# Tuning a nanobody against an Actinomyces repeat protein

The target is a tetratricopeptide repeat protein from Actinomyces.

Target sequence: NLLGTNHPLTLTTQDNLASAYQATGRLDEAIPLFEQTLADRTRTLGPNHPQTLLSSNNLAGAYWHAGRLDEAIPMFEQTLKDFENLLGTNHPLTLTTQDNLAIAYRTAGRLDEAIPLFEQTLEDFENLFGPNHTDTLTTQANLANAYRAAGRIEDAEKLFERPSGTEEDEQNGTKDDSDQETSH

Starting nanobody, numbered sequentially: QVQLQESGGGSVQAGGSLTLSCAASGYTSSGIPMGWFRQAPGKENEGVAAIDLLDGDTTYADSVKGRFTISRDNAKDTVYLRMNSLKPEDTAIYYCASLILPRLGDDNNVYWGQGTQVTVSS

Predicted starting complex, target first:
């Protein structure tokens, strides 16, 4: 059976089962499956393979969900470093891991570490995909929650501020008229 | 978000061929395996074939090896499953799936297509 326990497609199915257990709060069943998948991928694919790093992220997320932050945070830190080395600092997988680390820091109350990391991640997703992309909006919401946790309510609200566009300020906000003036 | 759209299913006589395609769009989680799963009536989901989008490695279920080929079109983010020498036991709903790197708080680390029916008559 080419789809035995260590086959990559079998390991993907095992992750689906573990995720279902996690979603229903059955962490004592989810975590061993994630641990097994990580160990098997490390052995068969190597510690730096993208599928192995995905497994590391999944297990760190399960530890986070279980409140085991002492295990989750170092694992996210190492996974982020490994994705940076493999794919670079601007790759979507690297940025997603970076956001997850910031979420873990926020959960641990380490807001001085979480907020700058969310801010950098938001800027990088904005540059990569633009301000309305799902990944950008997700990090924006995560940063807003970190600001609120830090008591920085106005900063959180500013993230969702939208230009009116209707009654553009005549002095400064009439863009085309300003451009016409500038182009003398 | 990754969105997966399958096409190419249908009915064919035993021994025939079909090619399924799965187009991925939206935010890409490059380097995550894409694959095909199938579910026959009354049976559990089973993996059929997978391709690693970073290095192109492929894997196949024993029941389809030598008959099915998974491939990708790098230019269009499309994964294909060419199915040759089809048998009645290949009859199933075929699902494209993409494993993504989940955000914390997200309940899903796999995106599934809606499925496409393949029916092989004897």
């Amino acid at each position: 059976n080419l789809l035995g326990t260590n086959h990559p497609l079998t390991l993907t199915t095992q992750d689906n089962l573990a995720s279902a257990y996690q979603a229903t709060g059955r962490l004592d069943e989810a975590i061993p499956l994630f641990e097994q998948t990580l160990a098997d991928r490390t052995r068969t694919l190597g510690p730096n393979h993208p599928q192995t790093l995905l497994s590391s992220n999944n297990l760190a997320g399960a530890y986070w969900h279980a409140g085991r932050l002492d295990e989750a945070i170092p694992m996210f830190e190492q996974t982020l470093k490994d994705f940076e080395n493999l794919l670079g600092t601007n790759h979507p997988l690297t940025l997603t891991t970076q956001d997850n680390l910031a979420i873990a820091y926020r959960t641990a109350g380490r807001l001085d570490e979480a907020i700058p990391l969310f801010e950098q991640t938001l800027e990088d997703f904005e540059n990569l995909f633009g301000p309305n992309h799902t990944d950008t909006l997700t990090t924006q919401a995560n940063l807003a929650n970190a600001y609120r946790a830090a008591g920085r309510i106005e900063d959180a609200e500013k993230l969702f501020e939208r230009p009116s566009g209707t009654e553009e300020d005549e002095q400064n906000g009439t863009k085309d008229d300003s451009d016409q003036e500038t182009s003398h | 978000q990754v969105q997966l759209q399958e096409s190419g299913g249908g009915s064919v006589q035993a021994g025939g061929s079909l090619t399924l395609s799965c187009a991925a769009s939206g935010y890409t989680s490059s380097g995550i395996p894409m694959g095909w799963f199938r579910q026959a009536p009354g049976k559990e989901n089973e993996g059929v074939a997978a391709i690693d989008l970073l290095d192109g490695d492929t894997t196949y279920a024993d029941s389809v090896k030598g008959r099915f080929t998974i491939s990708r079109d790098n230019a269009k983010d499309t994964v294909y499953l060419r199915m040759n020498s089809l048998k009645p036991e290949d009859t199933a709903i075929y699902y494209c799936a993409s494993l993504i790197l989940p955000r914390l708080g997200d309940d899903n680390n796999v995106y599934w297509g809606q499925g496409t029916q393949v029916t092989v008559s004897s």

Every structure and binding effect here is a computer prediction, not a measurement.

## The middle of CDR3

Is the L104Y variant a stronger binder? No, it is predicted to be weaker than the starting design, which stays the incumbent. The binder's L104, in CDR3, nestles against the target's W64, F76, N100 and I103, and its backbone hydrogen-bonds to that N100. With tyrosine, no reliable binding pose emerges. A rigid ring tipped with a hydroxyl may fit poorly into this largely greasy pocket.

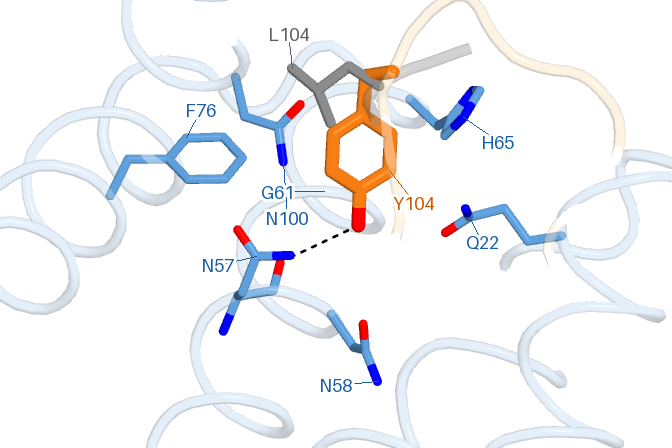
L104Y near the target's N57, F76 and N100, with the old side chain in gray, the new one in orange and target residues in blue. Here and below, any dashes link polar atoms that lie close in one sampled model; the text goes by what most predictions agree on, which may be fewer bonds.

If we swap in R103Y, does the binder hold onto the target any differently? Yes, it is expected to lose hold. The binder's R103 forms salt bridges with the target's D99 and D135, hydrogen-bonds to T139 and the D135 backbone, and lies against T96, F125 and T138. The variant cannot be placed with confidence. Tyrosine has no positive charge to offer the aspartates, which is the likely problem.

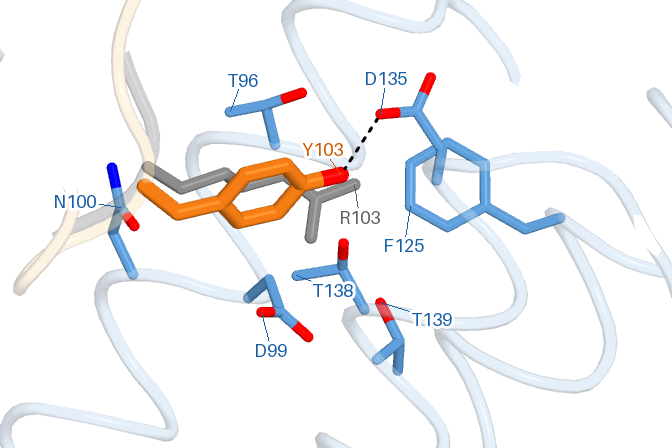
R103Y among the target's D99, F125, D135 and T139.

How does L104Q change affinity for the target? It probably lowers it, and the modelled pose is again uncertain. Glutamine is close to leucine in size, but it brings a polar amide to the target's W64, F76 and I103. Shedding water to sit among those side chains would plausibly cost more than it returns.

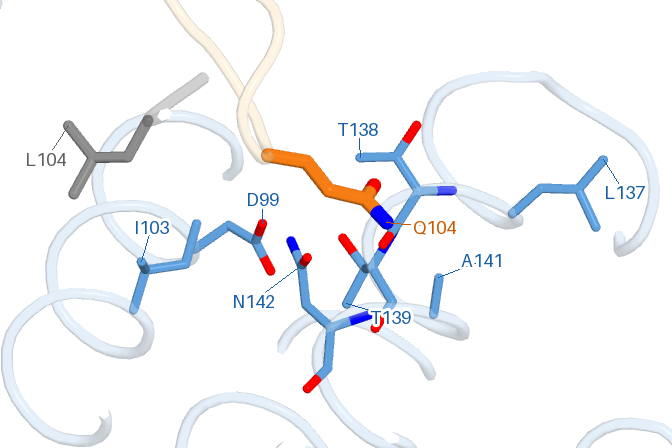
L104Q laid onto the earlier design's pose, near the target's D99, I103 and N142.

## The CDR1 edge

Does Y27Q reduce binding to the target? No, the prediction is that binding increases, and this variant becomes the incumbent. In CDR1, the binder's Y27 rests on the target's P92, F129, H133 and D135, whereas glutamine only grazes H133, T134 and D135. The binder's S29 now reaches the target's P92, while the binder's P33 loses its contact with the target's Q51. The contacts alone don't explain the gain, though a slimmer side chain may let the loop settle more comfortably.

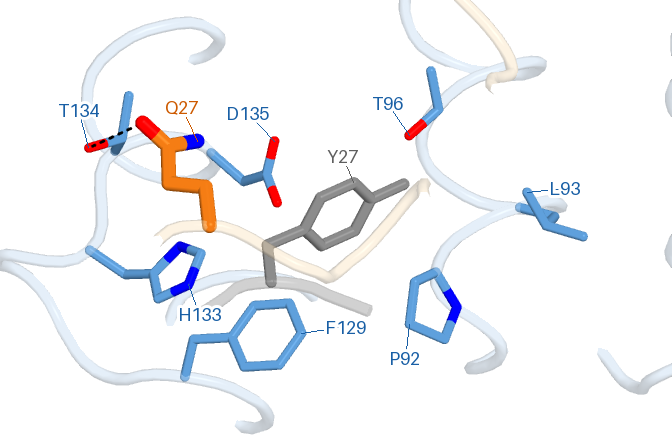
Y27Q beside the target's P92, F129, H133 and D135.

## CDR3 around the target's W64

Does L104E make this nanobody a weaker binder? Yes, far weaker in the prediction. Leucine's snug contacts with the target's W64, F76 and I103 give way to a complex with no dependable arrangement. Burying a negative charge in a hydrophobic pocket is costly, and the target's nearby D99 may add repulsion.

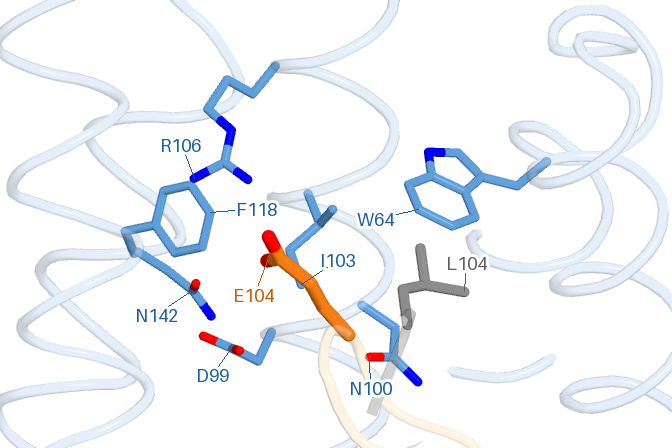
L104E laid onto the earlier design's pose, near the target's W64, D99 and I103.

Is the G105M variant a stronger binder? No, it is computed to be much weaker. The binder's G105 only brushes the target's W64, and with methionine there, the nanobody finds no convincing pose. Glycine takes little room and allows backbone angles that other residues resist, so the loop may need either its smallness or its flexibility.

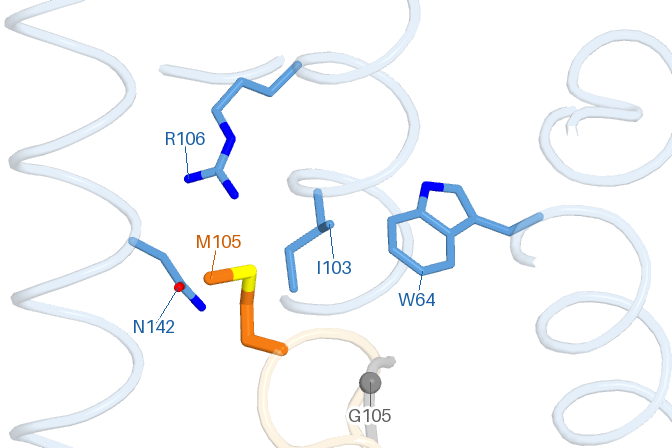
G105M near the target's W64, I103 and N142.

If we swap in L104F+N109S, does the binder hold on any differently? Yes, its predicted hold drops sharply, and its placement becomes doubtful. In the incumbent, L104 fills its pocket and N109, further along CDR3, sits against the target's S19. Phenylalanine is greasy but broader than leucine, while serine shortens the reach toward S19. Either swap could be responsible.

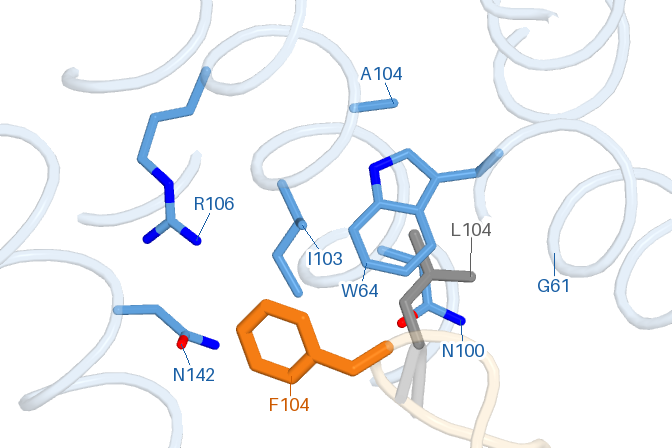
The L104F swap near the target's W64, N100 and I103.

How does I100L+L104M change affinity? It probably lowers it a great deal, leaving no trustworthy pose. The binder's I100 makes only glancing contact with the target's L54, but its branching may help shape CDR3. Methionine at binder position 104 stays hydrophobic while trading leucine's compact fork for a flexible chain. The two effects can't be separated, though even this conservative pair is poorly tolerated.

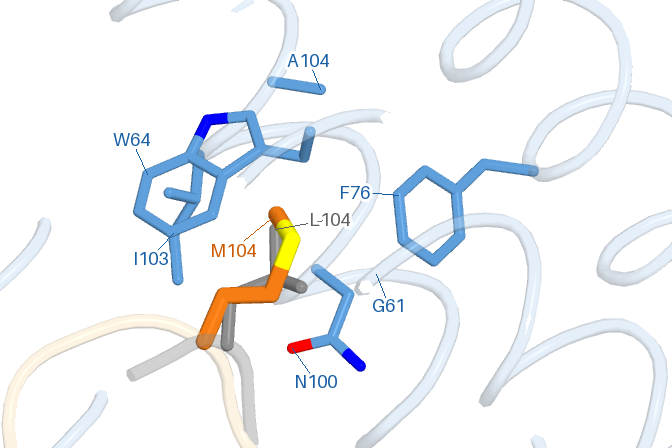
The L104M swap among the target's W64, F76, N100 and I103.

## CDR1 and CDR2 near the target's P50

Does G31L+L54I reduce binding? No, modelled binding increases, and both swaps join Y27Q in the incumbent. Binder position 31, in CDR1, has no lasting target contact before or after. In CDR2, the binder's L54 lies on the target's P50, and isoleucine keeps that contact while also reaching the target's L93.

Elsewhere, the binder's Q27 gains a hydrogen bond to the target's D135, its I32 meets the target's P50, and its D52 switches hydrogen-bond partner from the target's H49 to Q51. Better hydrophobic packing could explain the gain, but so could a less floppy CDR1, and neither swap is tested alone.

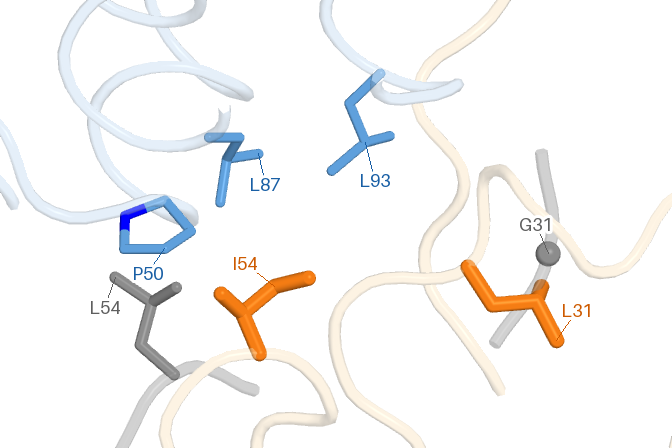
G31L+L54I near the target's P50, L87 and L93, with the old binder laid onto the new pose.

## The far end of CDR3

Does G105D+V110I make this a weaker binder? Yes, it is predicted to be weaker. Binder position 105 goes from skimming the target's W64 to skimming T138 and N142, while position 110 stays on the target's N16. Other contacts disappear: the binder's Q27 loses its hydrogen bond to the target's D135, and the binder's R103 and D107 come away from the target's T96 and A23, respectively. Replacing glycine may distort the loop, which would fit G105M, but the bulkier isoleucine could share the blame.

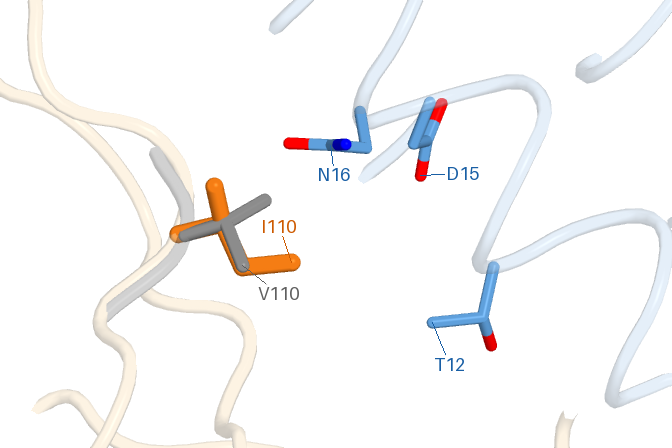
The V110I swap beside the target's T12, D15 and N16.

## Along CDR1

Is the Q27Y variant, which restores the original tyrosine, a stronger binder? No, it is expected to be weaker. By now the binder's Q27 lies against the target's T134 and D135 and hydrogen-bonds to the latter, whereas tyrosine makes just a faint contact with the target's H133. Glutamine thus comes out ahead in two backgrounds, suggesting that this polar edge prefers a flexible amide to a ring.

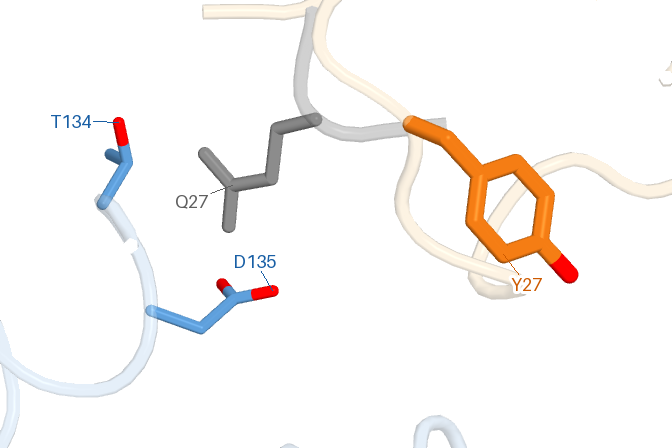
Q27Y next to the target's T134 and D135.

If we swap in I32L, does the binder hold on any differently? Not really: the computed hold is about the same, so isoleucine stays. The binder's I32 touches the target's P50, Q51, L54 and L93, and leucine keeps all of these except Q51. This mostly hydrophobic patch seems content with either shape.

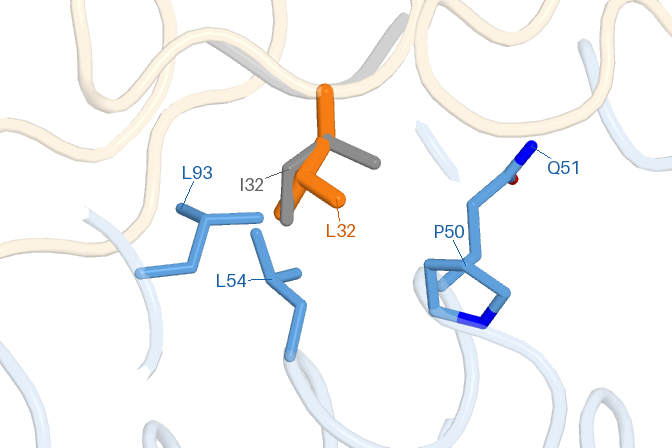
I32L against the target's P50, Q51, L54 and L93.

## The base of CDR3

How does L99Y change affinity? It probably leaves it about unchanged, and the incumbent keeps its leucine. The binder's L99 contacts the target's T12, D15 and L54. Tyrosine retains only T12 but adds a hydrogen bond to the target's N16. Meanwhile, the binder's V110 loses its contact with N16, and the binder's D57 gains a hydrogen bond to the target's H49. The new polar contacts appear to offset the lost packing.

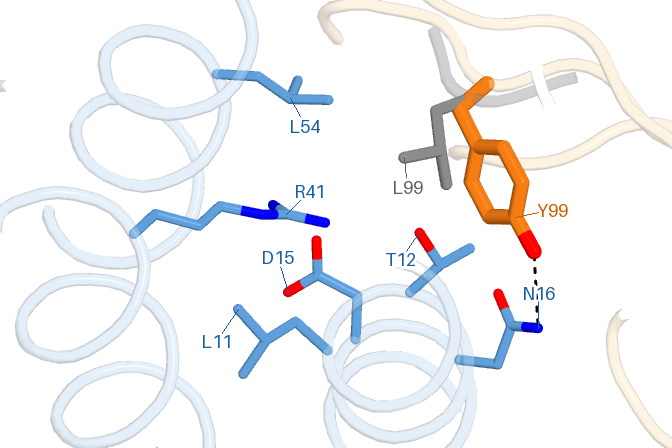
L99Y near the target's T12, D15, N16 and L54.

## Where CDR1 and CDR3 meet the target's helices

Does S29V+L104G reduce binding? Yes, it is predicted to reduce it severely, with no credible pose left. The binder's S29 rests on the target's P92 and F129 and hydrogen-bonds to D135, and valine lacks its hydroxyl. Glycine at binder position 104 would leave the pocket by the target's W64 and F76 empty. Earlier results make that vacancy a natural suspect, but the pair doesn't isolate it.

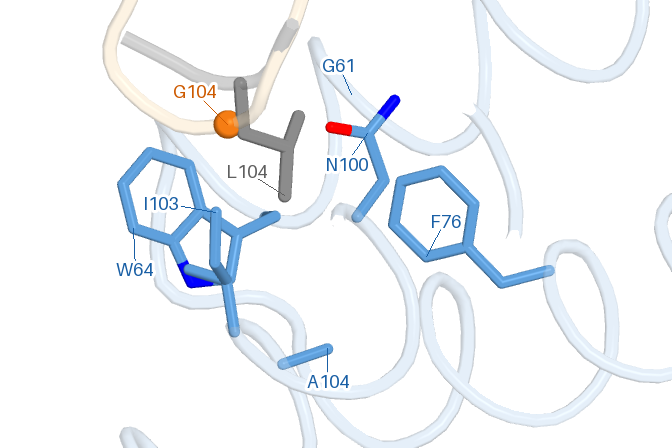
The L104G swap by the target's W64, F76 and I103.

Does P33A make this a weaker binder? No, the prediction is a far stronger one, and it becomes the incumbent. The binder's P33, in CDR1, presses on the target's Q51, which alanine only just reaches. The gains appear elsewhere: the binder's L99 now meets the target's Q51, its N109 meets the target's D15, and its framework W112 hydrogen-bonds to the target's N16. Removing proline's rigid ring may free the backbone or make room, letting CDR3 and the framework seat more closely.

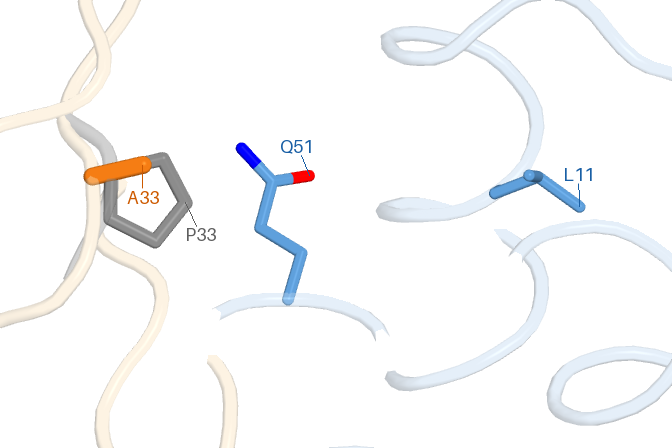
P33A near the target's L11 and Q51.

## The whole interface

The best design carries Y27Q+G31L+P33A+L54I. It is predicted to bind far better than the start, with a confidently modelled interface.

Final sequence: QVQLQESGGGSVQAGGSLTLSCAASGQTSSLIAMGWFRQAPGKENEGVAAIDLIDGDTTYADSVKGRFTISRDNAKDTVYLRMNSLKPEDTAIYYCASLILPRLGDDNNVYWGQGTQVTVSS

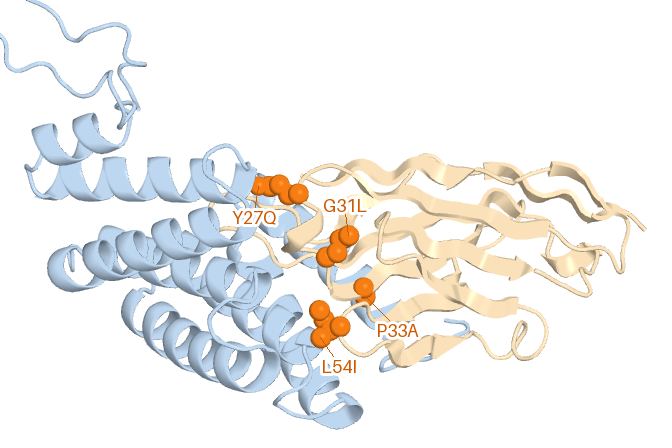
The final complex, with the target in pale blue, the binder in pale orange and side chains that differ from the start as orange spheres.

The predictions favor preserving the middle of CDR3. Binder position 103 wants arginine, paired with the target's D99 and D135. Position 104 wants leucine against the target's W64, F76 and I103, and position 105 looks best as glycine. The binder's L101 also packs extensively on the target's L54, F83 and L93, while its P102 backbone hydrogen-bonds to the target's N57 and N100, though neither is varied here.

Around that core, the predictions favor glutamine at binder position 27, a small alanine at 33, and leucine at 31 together with isoleucine at 54. Position 32 accepts isoleucine or leucine, and position 99 accepts leucine or tyrosine. They argue against tyrosine at 27, proline at 33, losing the arginine at 103 and adding bulk at 105. Above all, they favor leaving L104 alone, since every variant that replaces it, singly or in a pair, fares worse.